Substitutions in a minibinder against a Lactobacillales minor capsid protein

The target was a minor capsid protein from Lactobacillales.

Target sequence: MDLTERLVESINTIIDLPIKCKIGYLTKAETLCAYPLPGGRTLSEDWAGNKERESQFEIGITTKDQKLADQTLWKIANHIDRLQDTHGLVSRDQGFELETIELTGMPYISDQDIQGYSTYLLTIKIMYLQRSERI

Starting binder sequence: SAEEEYQSLRERYERLRELYREFLERQARGEGMMPGLLEWFQVQLARLRKRIEEARKAAEEARKAAA

In silico complex, binder last:
């Protein structure tokens, strides 16, 4: 099931995205990351073992440049809104089918580190159908 | 249905408006100025208000057609 890979790949299609997004956790260097948060849940399951799932993701940018963070985050927010309207997040291995994708938490600045890097975080929620692997 | 789309858009609008309020509160506390994101919120809320009005009219026309 390739939800995280498709999300990051989709973010990297944004025109003029200043930093390439990667899967993983934030570092103290200038980075843009996306990763799933713990606590995803199954909302329902059908007779074939297909599950309606809810997962949260965090998208974060670490940078010294607040203007860069602003530009990057609004472009990502706009892209997420477009994915909601178009259902534009599509599995390559038939592992999921997108139902909804929406912003659930707004960017905030965590404490700056001693080198002047600030971390800005954006949270999204993805609801999707997870396909059973067989039958 | 037209009524379900109307309700869905209203819920989406309310969630986005709540996020906007939280964003403004954080900026007021000095958690950084993000004018691009501020503008994005304002544009999206206006866009959703327009879509809601269109969906309201479609739901009303569907009710009239069923009468």
């Amino acid at each position: 099931m390739d939800l995280t890979e498709r999300l990051v790949e989709s973010i990297n299609t944004i025109i003029d995205l200043p930093i390439k997004c990667k899967i993983g956790y934030l570092t103290k260097a200038e980075t843009l990351c996306a990763y799933p948060l713990p606590g995803g849940r199954t909302l329902s399951e059908d007779w074939a073992g297909n599950k309606e799932r809810e997962s949260q993701f965090e998208i974060g940018i670490t940078t010294k440049d607040q203007k860069l963070a602003d530009q990057t985050l609004w472009k990502i927010a706009n892209h997420i809104d477009r994915l909601q309207d178009t259902h534009g997040l599509v599995s390559r291995d038939q592992g999921f089918e997108l139902e909804t994708i929406e912003l659930t938490g707004m960017p905030y600045i965590s404490d700056q580190d001693i080198q002047g890097y600030s971390t800005y975080l954006l949270t999204i929620k993805i609801m999707y159908l997870q396909r059973s692997e067989r039958i | 249905s037209a009524e379900e789309e109307y309700q869905s858009l209203r819920e989406r609008y309310e969630r986005l408006r709540e996020l906007y309020r939280e964003f403004l509160e954080r900026q007021a506390r000095g958690e950084g100025m993000m004018p691009g994101l501020l503008e994005w919120f304002q544009v999206q809320l206006a866009r959703l208000r327009k879509r809601i009005e269109e969906a309201r009219k479609a739901a009303e026309e569907a009710r009239k057609a069923a009468a």

All structures and binding effects described here were predicted by computation, and none was measured.

The first candidate, L16T+L37M, was a keeper, predicted to bind better than the starting design. Binder position 16, in helix 1, had no steady target contact before or after. In helix 2, Met37 kept the leucine's backbone hydrogen bond to target Asp70 and its packing against Leu73, Trp74 and Pro107, but left Met106. Among other shifts, binder Glu22 and Arg26 settled against that methionine, and binder Gln44 gained a hydrogen bond to target Asp81. Location made L37M the likelier contributor, though neither substitution was isolated. The pair became the running best.

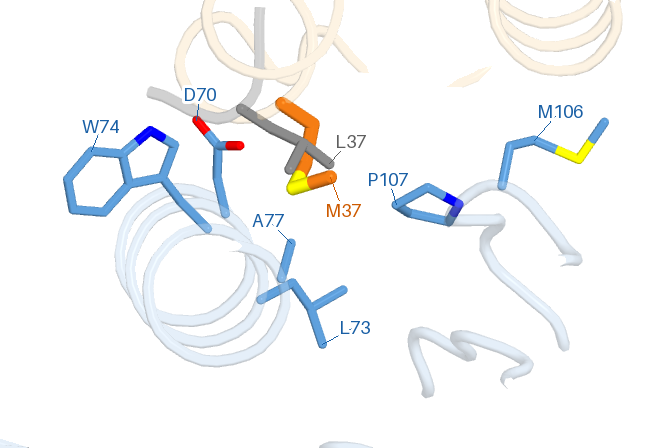
L37M beside target Asp70, Leu73, Trp74, Met106 and Pro107, with the old side chain in gray, the new one in orange and target residues in blue. The close-ups each come from a single predicted structure, whose polar contacts are dashed; the discussion ignores those that don't recur across predictions.

With M34N in the binder, the complex was expected to be less stable. Met34, in the loop between the binder's helices, had rested against target Asp70, Pro107 and Tyr120, whereas asparagine only grazed the surface. Neighboring binder Met33 also lost its backbone hydrogen bond to target Gln66. A short polar side chain probably could not cover this largely nonpolar patch, and Met34 stayed.

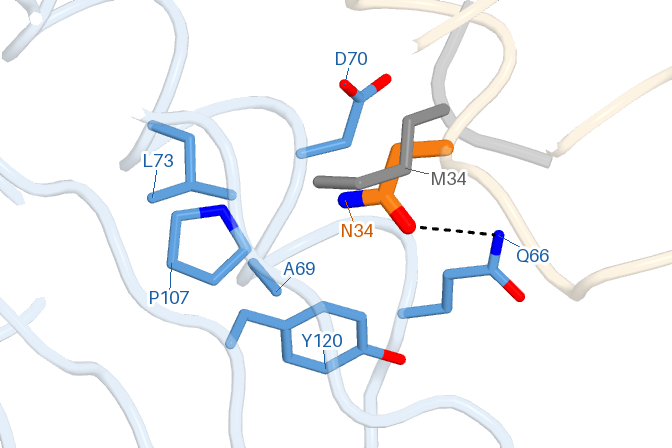
M34N with target Gln66, Asp70, Leu73, Pro107 and Tyr120.

Introducing L19Q+R51K decreased the predicted affinity, and the pair was dropped. Leu19, in binder helix 1, had lain along target strand residues Leu103, Thr104 and Gly105. Glutamine instead hydrogen-bonded to the backbone of the first two and leaned on target Thr104 and Met106. In helix 2, Lys51 preserved the salt bridge to target Asp85, although binder Arg47 lost its own. The new hydrogen bonds may not have repaid the cost of taking an amide out of water, but either substitution could have been responsible.

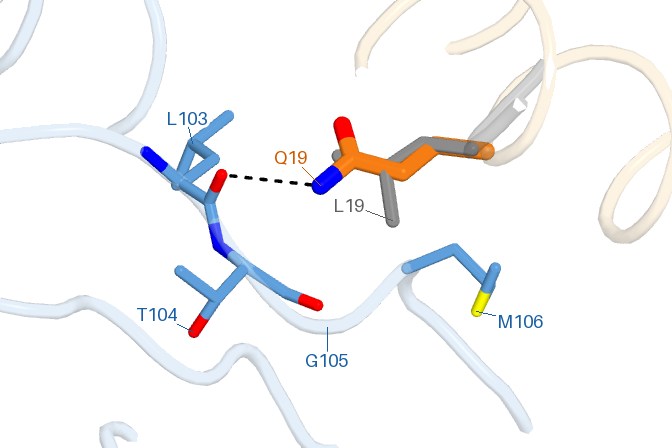
L19Q with target Leu103, Thr104, Gly105 and Met106.

In predicted binding, the R15K+M37S candidate was severely impaired. Binder Arg15 had formed a salt bridge with target Glu102, and binder Met37 had sat among target Leu73, Trp74 and Pro107. The new complex could not be modelled reliably, so there were no contacts to compare. Serine would plausibly leave that hydrophobic site unfilled, and lysine might pair less well with the glutamate. Neither was kept.

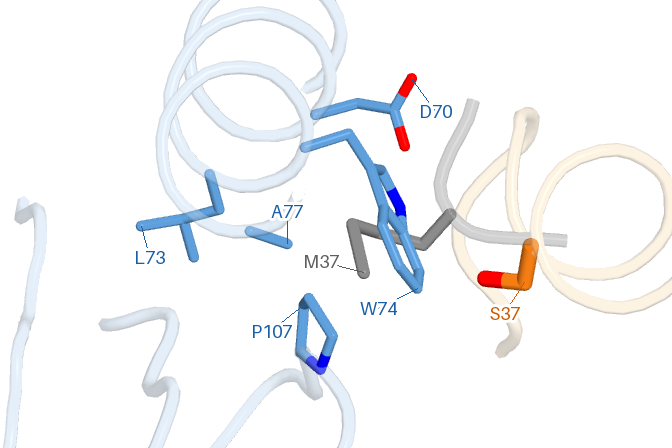
M37S with target Asp70, Leu73, Trp74, Ala77 and Pro107.

The M34F candidate brought no predicted gain and no loss. Phenylalanine retained the loop's contacts with target Asp70, Pro107 and Tyr120 and reached on to Tyr108 and Ile109. Taken with the asparagine result, this suggested that the position needed a sizeable hydrophobic group but had little use for extra reach. The running best kept its methionine.

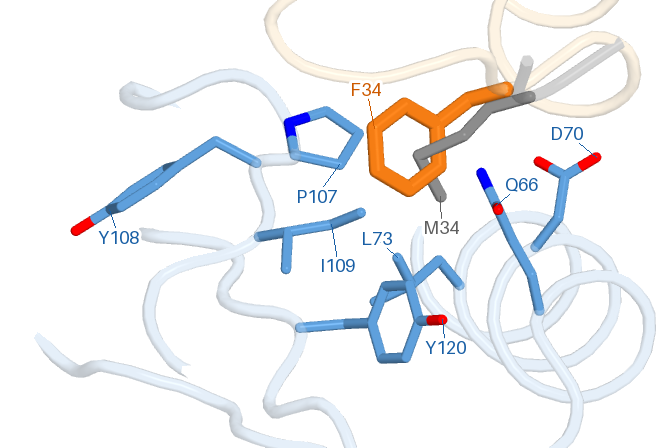
M34F with target Asp70, Pro107, Tyr108, Ile109 and Tyr120.

Once the binder acquired E22A+F41E, the complex was predicted to be far less stable, and no trustworthy bound arrangement emerged. Glu22 in binder helix 1 had lain against target Met106, while Phe41 in helix 2 had only brushed target Met106 and Pro107. A carboxylate beside those nonpolar residues could be costly, and the phenylalanine may also have supported the binder's own fold. The two effects could not be separated, and both substitutions were discarded.

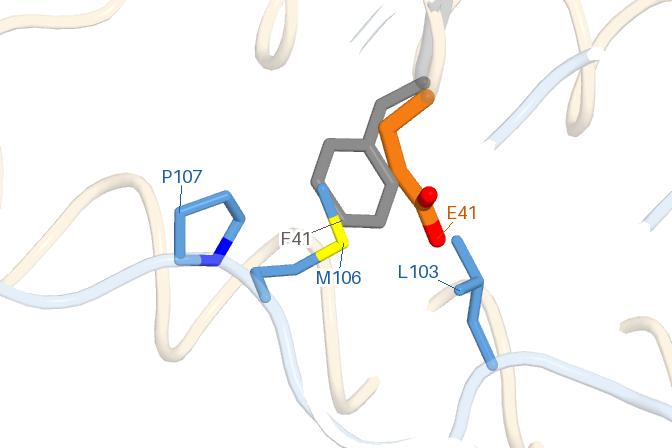
F41E with target Leu103, Met106 and Pro107.

Introducing G36A increased the binder's predicted affinity. This residue, near the start of helix 2, kept its backbone hydrogen bond to target Asp70 and now also packed against Asp70 and Trp74, while binder Met37 reached target Ala77. The added methyl group probably filled a small gap, and alanine's greater preference for helices may have steadied the segment. G36A joined the running best.

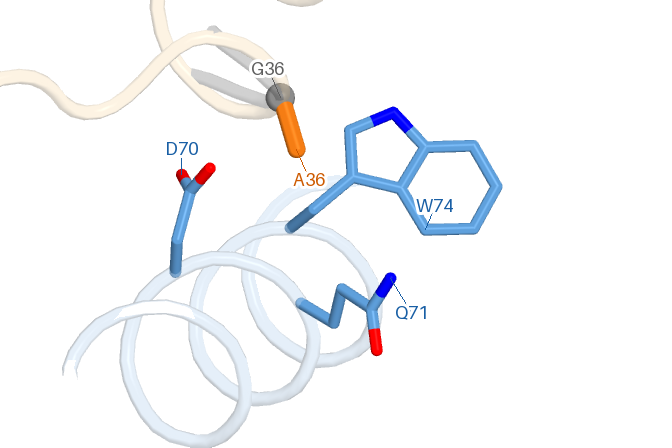
G36A with target Asp70, Gln71 and Trp74.

For A36G+M37L, computed binding was much weaker than for the running best. This candidate restored the starting residues at both binder positions while retaining Thr16. Both backbone hydrogen bonds to target Asp70 survived, but glycine gave up the packing against target Asp70 and Trp74, and leucine fell short of Ala77. Binder Trp40 also lost its hydrogen bond to target Asn78. Side-chain fit thus seemed to matter beyond the backbone bonds, and Ala36 and Met37 were retained.

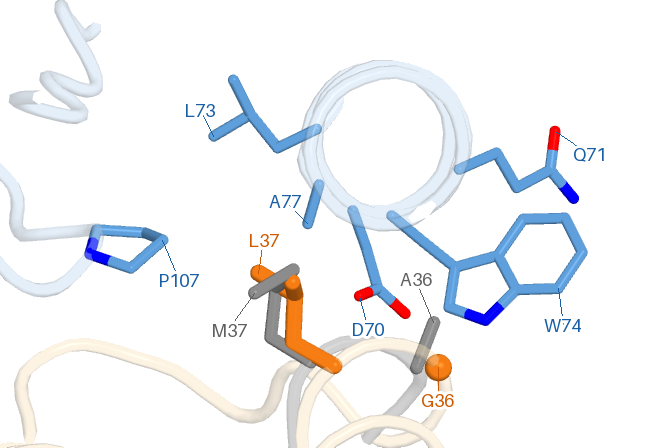
A36G+M37L with target Asp70, Gln71, Leu73, Trp74, Ala77 and Pro107.

The E22W+A36Q candidate was one to drop, predicted to bind far worse. Tryptophan at binder position 22 lost the glutamate's contact with target Met106 and found no steady replacement. Glutamine at position 36 touched the same target residues as alanine, Asp70 and Trp74, and kept the backbone bond. The contacts alone did not explain so large a loss, though crowding at position 36 was one possibility.

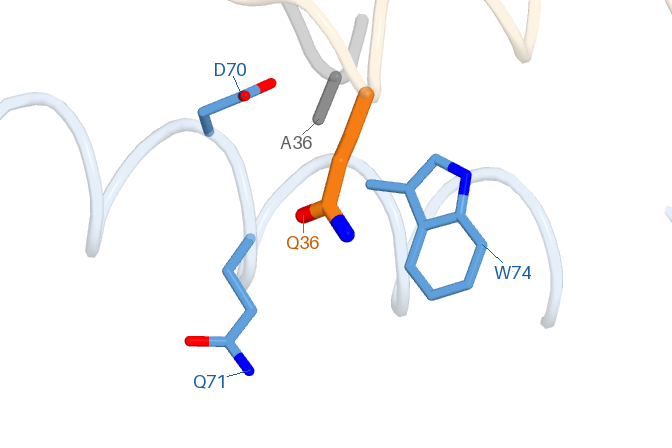
A36Q with target Asp70, Gln71 and Trp74.

With Y6W, the modelled complex was about as stable as before. Neither aromatic residue at this position early in binder helix 1 made lasting contact with the target, so the larger ring presumably had nothing to offer the interface. Tyr6 stayed.

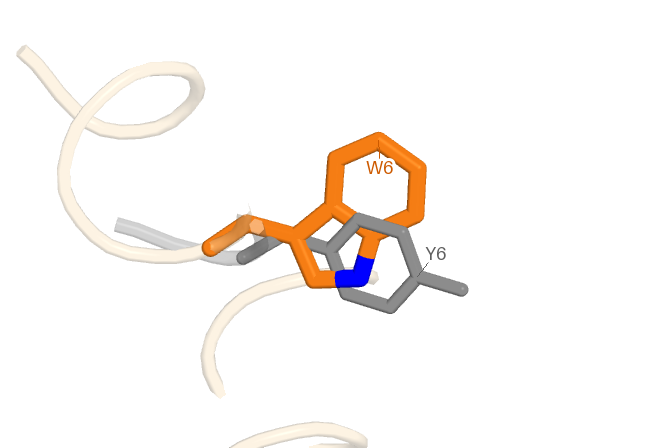
Y6W, with no target residue near enough to be drawn.

Putting L19K into the binder sharply decreased its predicted affinity. Lysine still lay against target Leu103 and Thr104, exchanged Gly105 for Met106, and hydrogen-bonded to the Leu103 backbone. The likely cost was partial burial of a charge with no salt bridge to compensate. As in the earlier glutamine-containing candidate, hydrogen bonding to this strand came with a poorer result, and here the substitution stood alone. Binder Leu19 was kept.

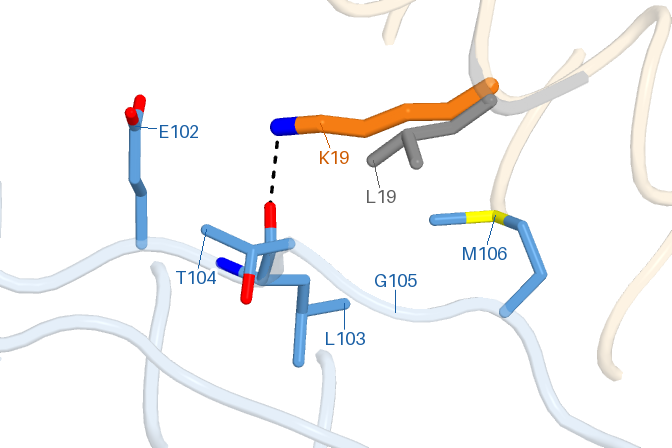
L19K with target Glu102, Leu103, Thr104, Gly105 and Met106.

As for M37F+F41Y, predicted binding was greatly impaired. Binder Phe37 packed against the same target residues as methionine but lost the backbone hydrogen bond to Asp70, and the ring at binder position 41 moved from target Pro107 to Met106. Some packing was gained elsewhere, yet binder Leu19, Arg26 and Met33 lost contact with target Leu103, Tyr108 and Gln66, respectively. Such scattered changes suggested that added bulk at one or both positions had shifted the binder's seating. The running best was unchanged.

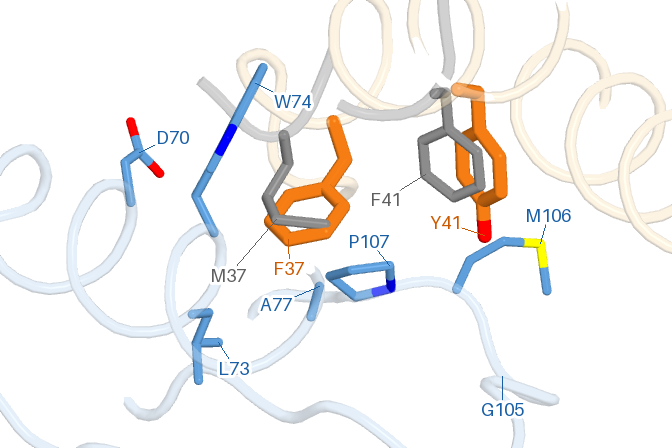
M37F+F41Y with target Asp70, Leu73, Trp74, Ala77, Met106 and Pro107.

The E22Y candidate was predicted to bind worse and was set aside. Tyrosine lay against target Met106 as glutamate had, but nearby binder Leu19 lost its contact with target Leu103. The ring may have disturbed how helix 1 met the strand, although the contacts at position 22 itself offered no explanation.

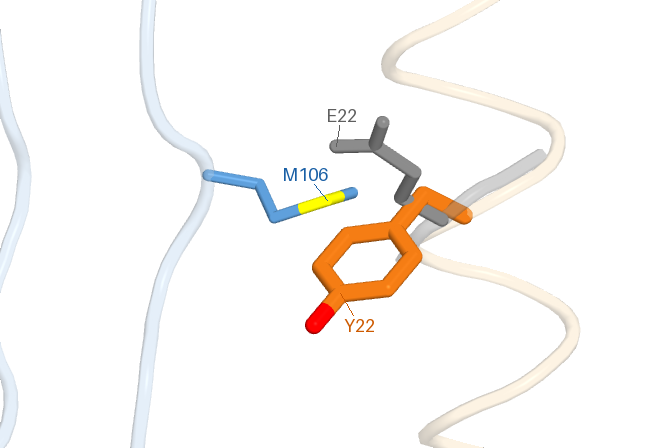
E22Y with target Met106.

With the binder carrying F23A+F41M, the complex was expected to be less stable. Phe23 in helix 1 had covered target Met106 and Pro107, and Phe41 in helix 2 had also touched that proline, whereas both replacements contacted only Met106. Despite new packing elsewhere, binder Ala36 stopped packing against target Asp70, and binder Gln44 lost its hydrogen bond to target Asp81. Aromatic rings stack well on proline, so uncovering it was a plausible cause, though not one assignable to either substitution alone. Both phenylalanines stayed.

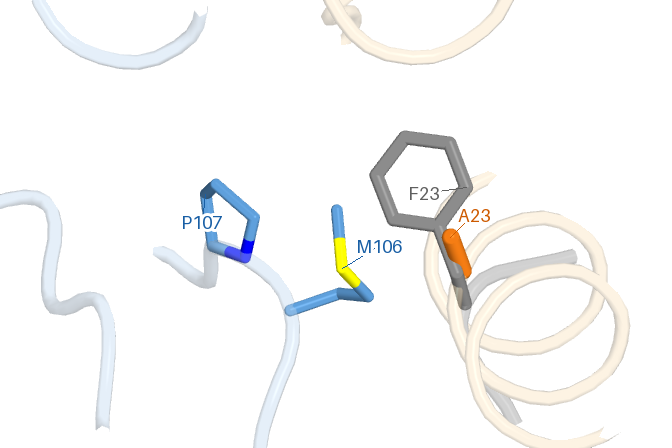
F23A with target Met106 and Pro107.

Introducing W40H lowered the computed affinity. Trp40, in binder helix 2, had spread across target Trp74, Ala77, Asn78 and Leu103. Histidine preserved its hydrogen bond to Asn78 but packed only against Ala77 and Leu103, and binder Arg12 lost its salt bridge to target Asp81. The smaller, more polar ring apparently surrendered surface without finding a new partner, and it was not carried forward.

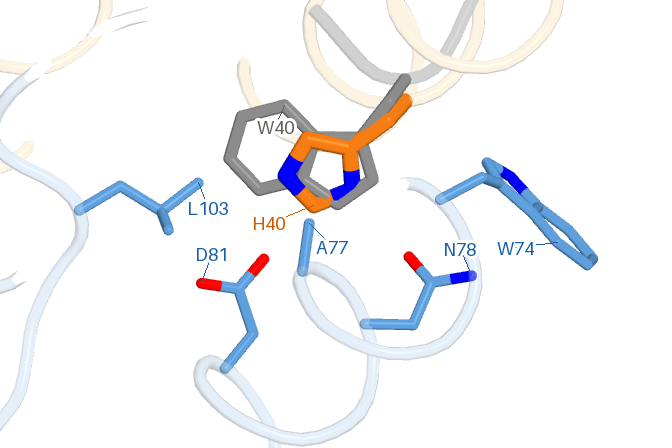
W40H with target Trp74, Ala77, Asn78, Asp81 and Leu103.

In predicted binding, the W40Y candidate was improved. Tyrosine also gave up target Trp74, but it packed against Ala77, Asn78, Asp81 and Leu103, and its hydrogen bond went to Asp81 instead of Asn78. Binder Arg15 additionally regained packing against target Glu102. A phenolic hydroxyl is a good donor to a carboxylate, so an aromatic ring able to reach Asp81 probably counted for more than sheer ring size. W40Y entered the running best.

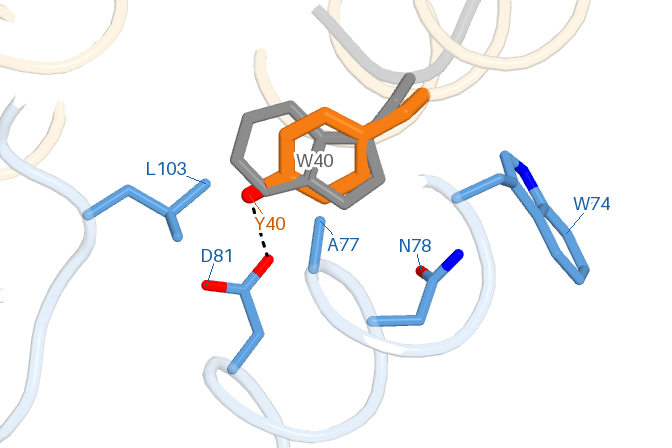
W40Y with target Trp74, Ala77, Asn78, Asp81 and Leu103.

The Q44R candidate showed neither gain nor loss in predicted binding. In helix 2, arginine replaced the glutamine's hydrogen bond to target Asp81 with a salt bridge and some packing. Binder Arg12, however, lost its salt bridges to target Asp81 and Asp85 and rested against Gln84, while binder Arg15 no longer packed against target Glu102. The arginines at 12 and 44 seemed to compete for one acidic patch, and Gln44 stayed.

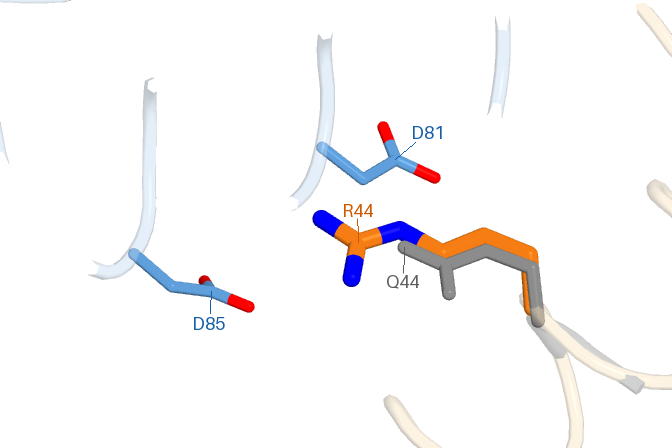
Q44R with target Asp81 and Asp85.

After E39Q, the complex was computed to be about as stable as before. This glutamate in binder helix 2 had only skimmed target Trp74, and glutamine made no persistent contact. The charge appeared to matter little at this edge of the interface, and the substitution was not adopted.

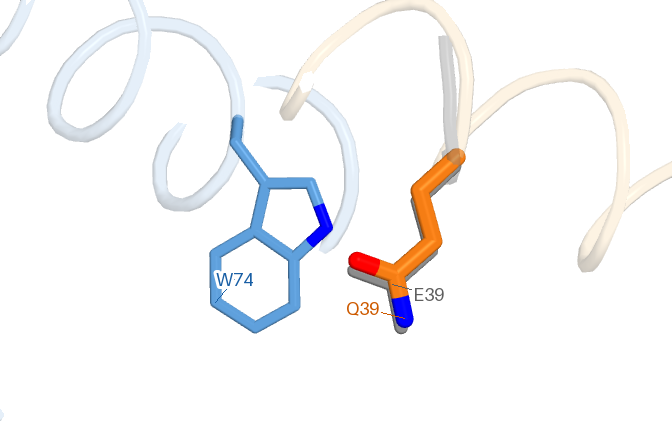
E39Q with target Trp74.

The best design overall carried L16T+G36A+L37M+W40Y. It was predicted to bind far better than the starting design, with a confidently modelled interface.

Final binder sequence: SAEEEYQSLRERYERTRELYREFLERQARGEGMMPAMLEYFQVQLARLRKRIEEARKAAEEARKAAA

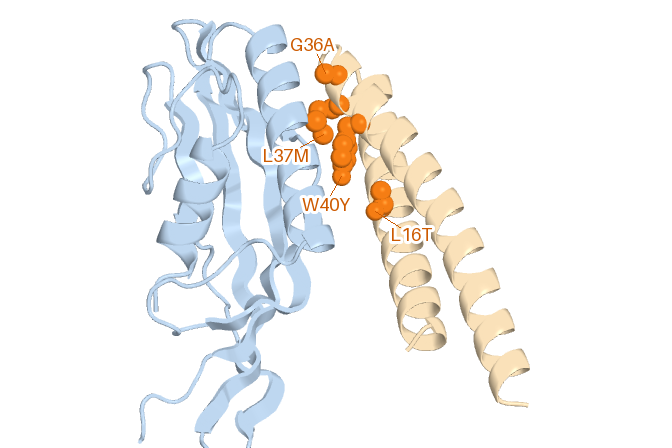
The whole final complex, with the target in pale blue, the binder in pale orange and side chains that differ from the start as orange spheres.

The predictions favored a close fit between the start of binder helix 2 and the target helix bearing Asp70 and Trp74. That meant backbone hydrogen bonds to Asp70 from binder positions 36 and 37, a small alanine at 36, and a flexible, hydrophobic methionine at 37 against target Leu73, Trp74 and Pro107. At binder position 40 they preferred tyrosine, which covered target Ala77 and Leu103 while hydrogen-bonding to Asp81, over tryptophan or histidine. G36A and W40Y each helped as single substitutions, whereas L37M and L16T entered together.

Along the target stretch from Leu103 to Pro107, the predictions favored nonpolar cover from the binder: leucine at 19, methionine or phenylalanine at 34 and, on the evidence of paired substitutions, phenylalanines at 23 and 41. In the final model, the target's acidic residues were met by binder Arg12 at Asp81 and Asp85, Arg15 at Glu102, Gln44 at Asp81 and Arg51 at Asp85. A further arginine at 44 added nothing, and neither did the substitutions at peripheral positions 6 and 39.

The predictions argued against lysine at binder position 19, a short polar residue at 34, a smaller ring at 40 and bulky aromatics at 22. Candidates with glutamine at 36, serine or phenylalanine at 37, or glutamate or tyrosine at 41 also fared very poorly, though each of those was tested only alongside a second substitution.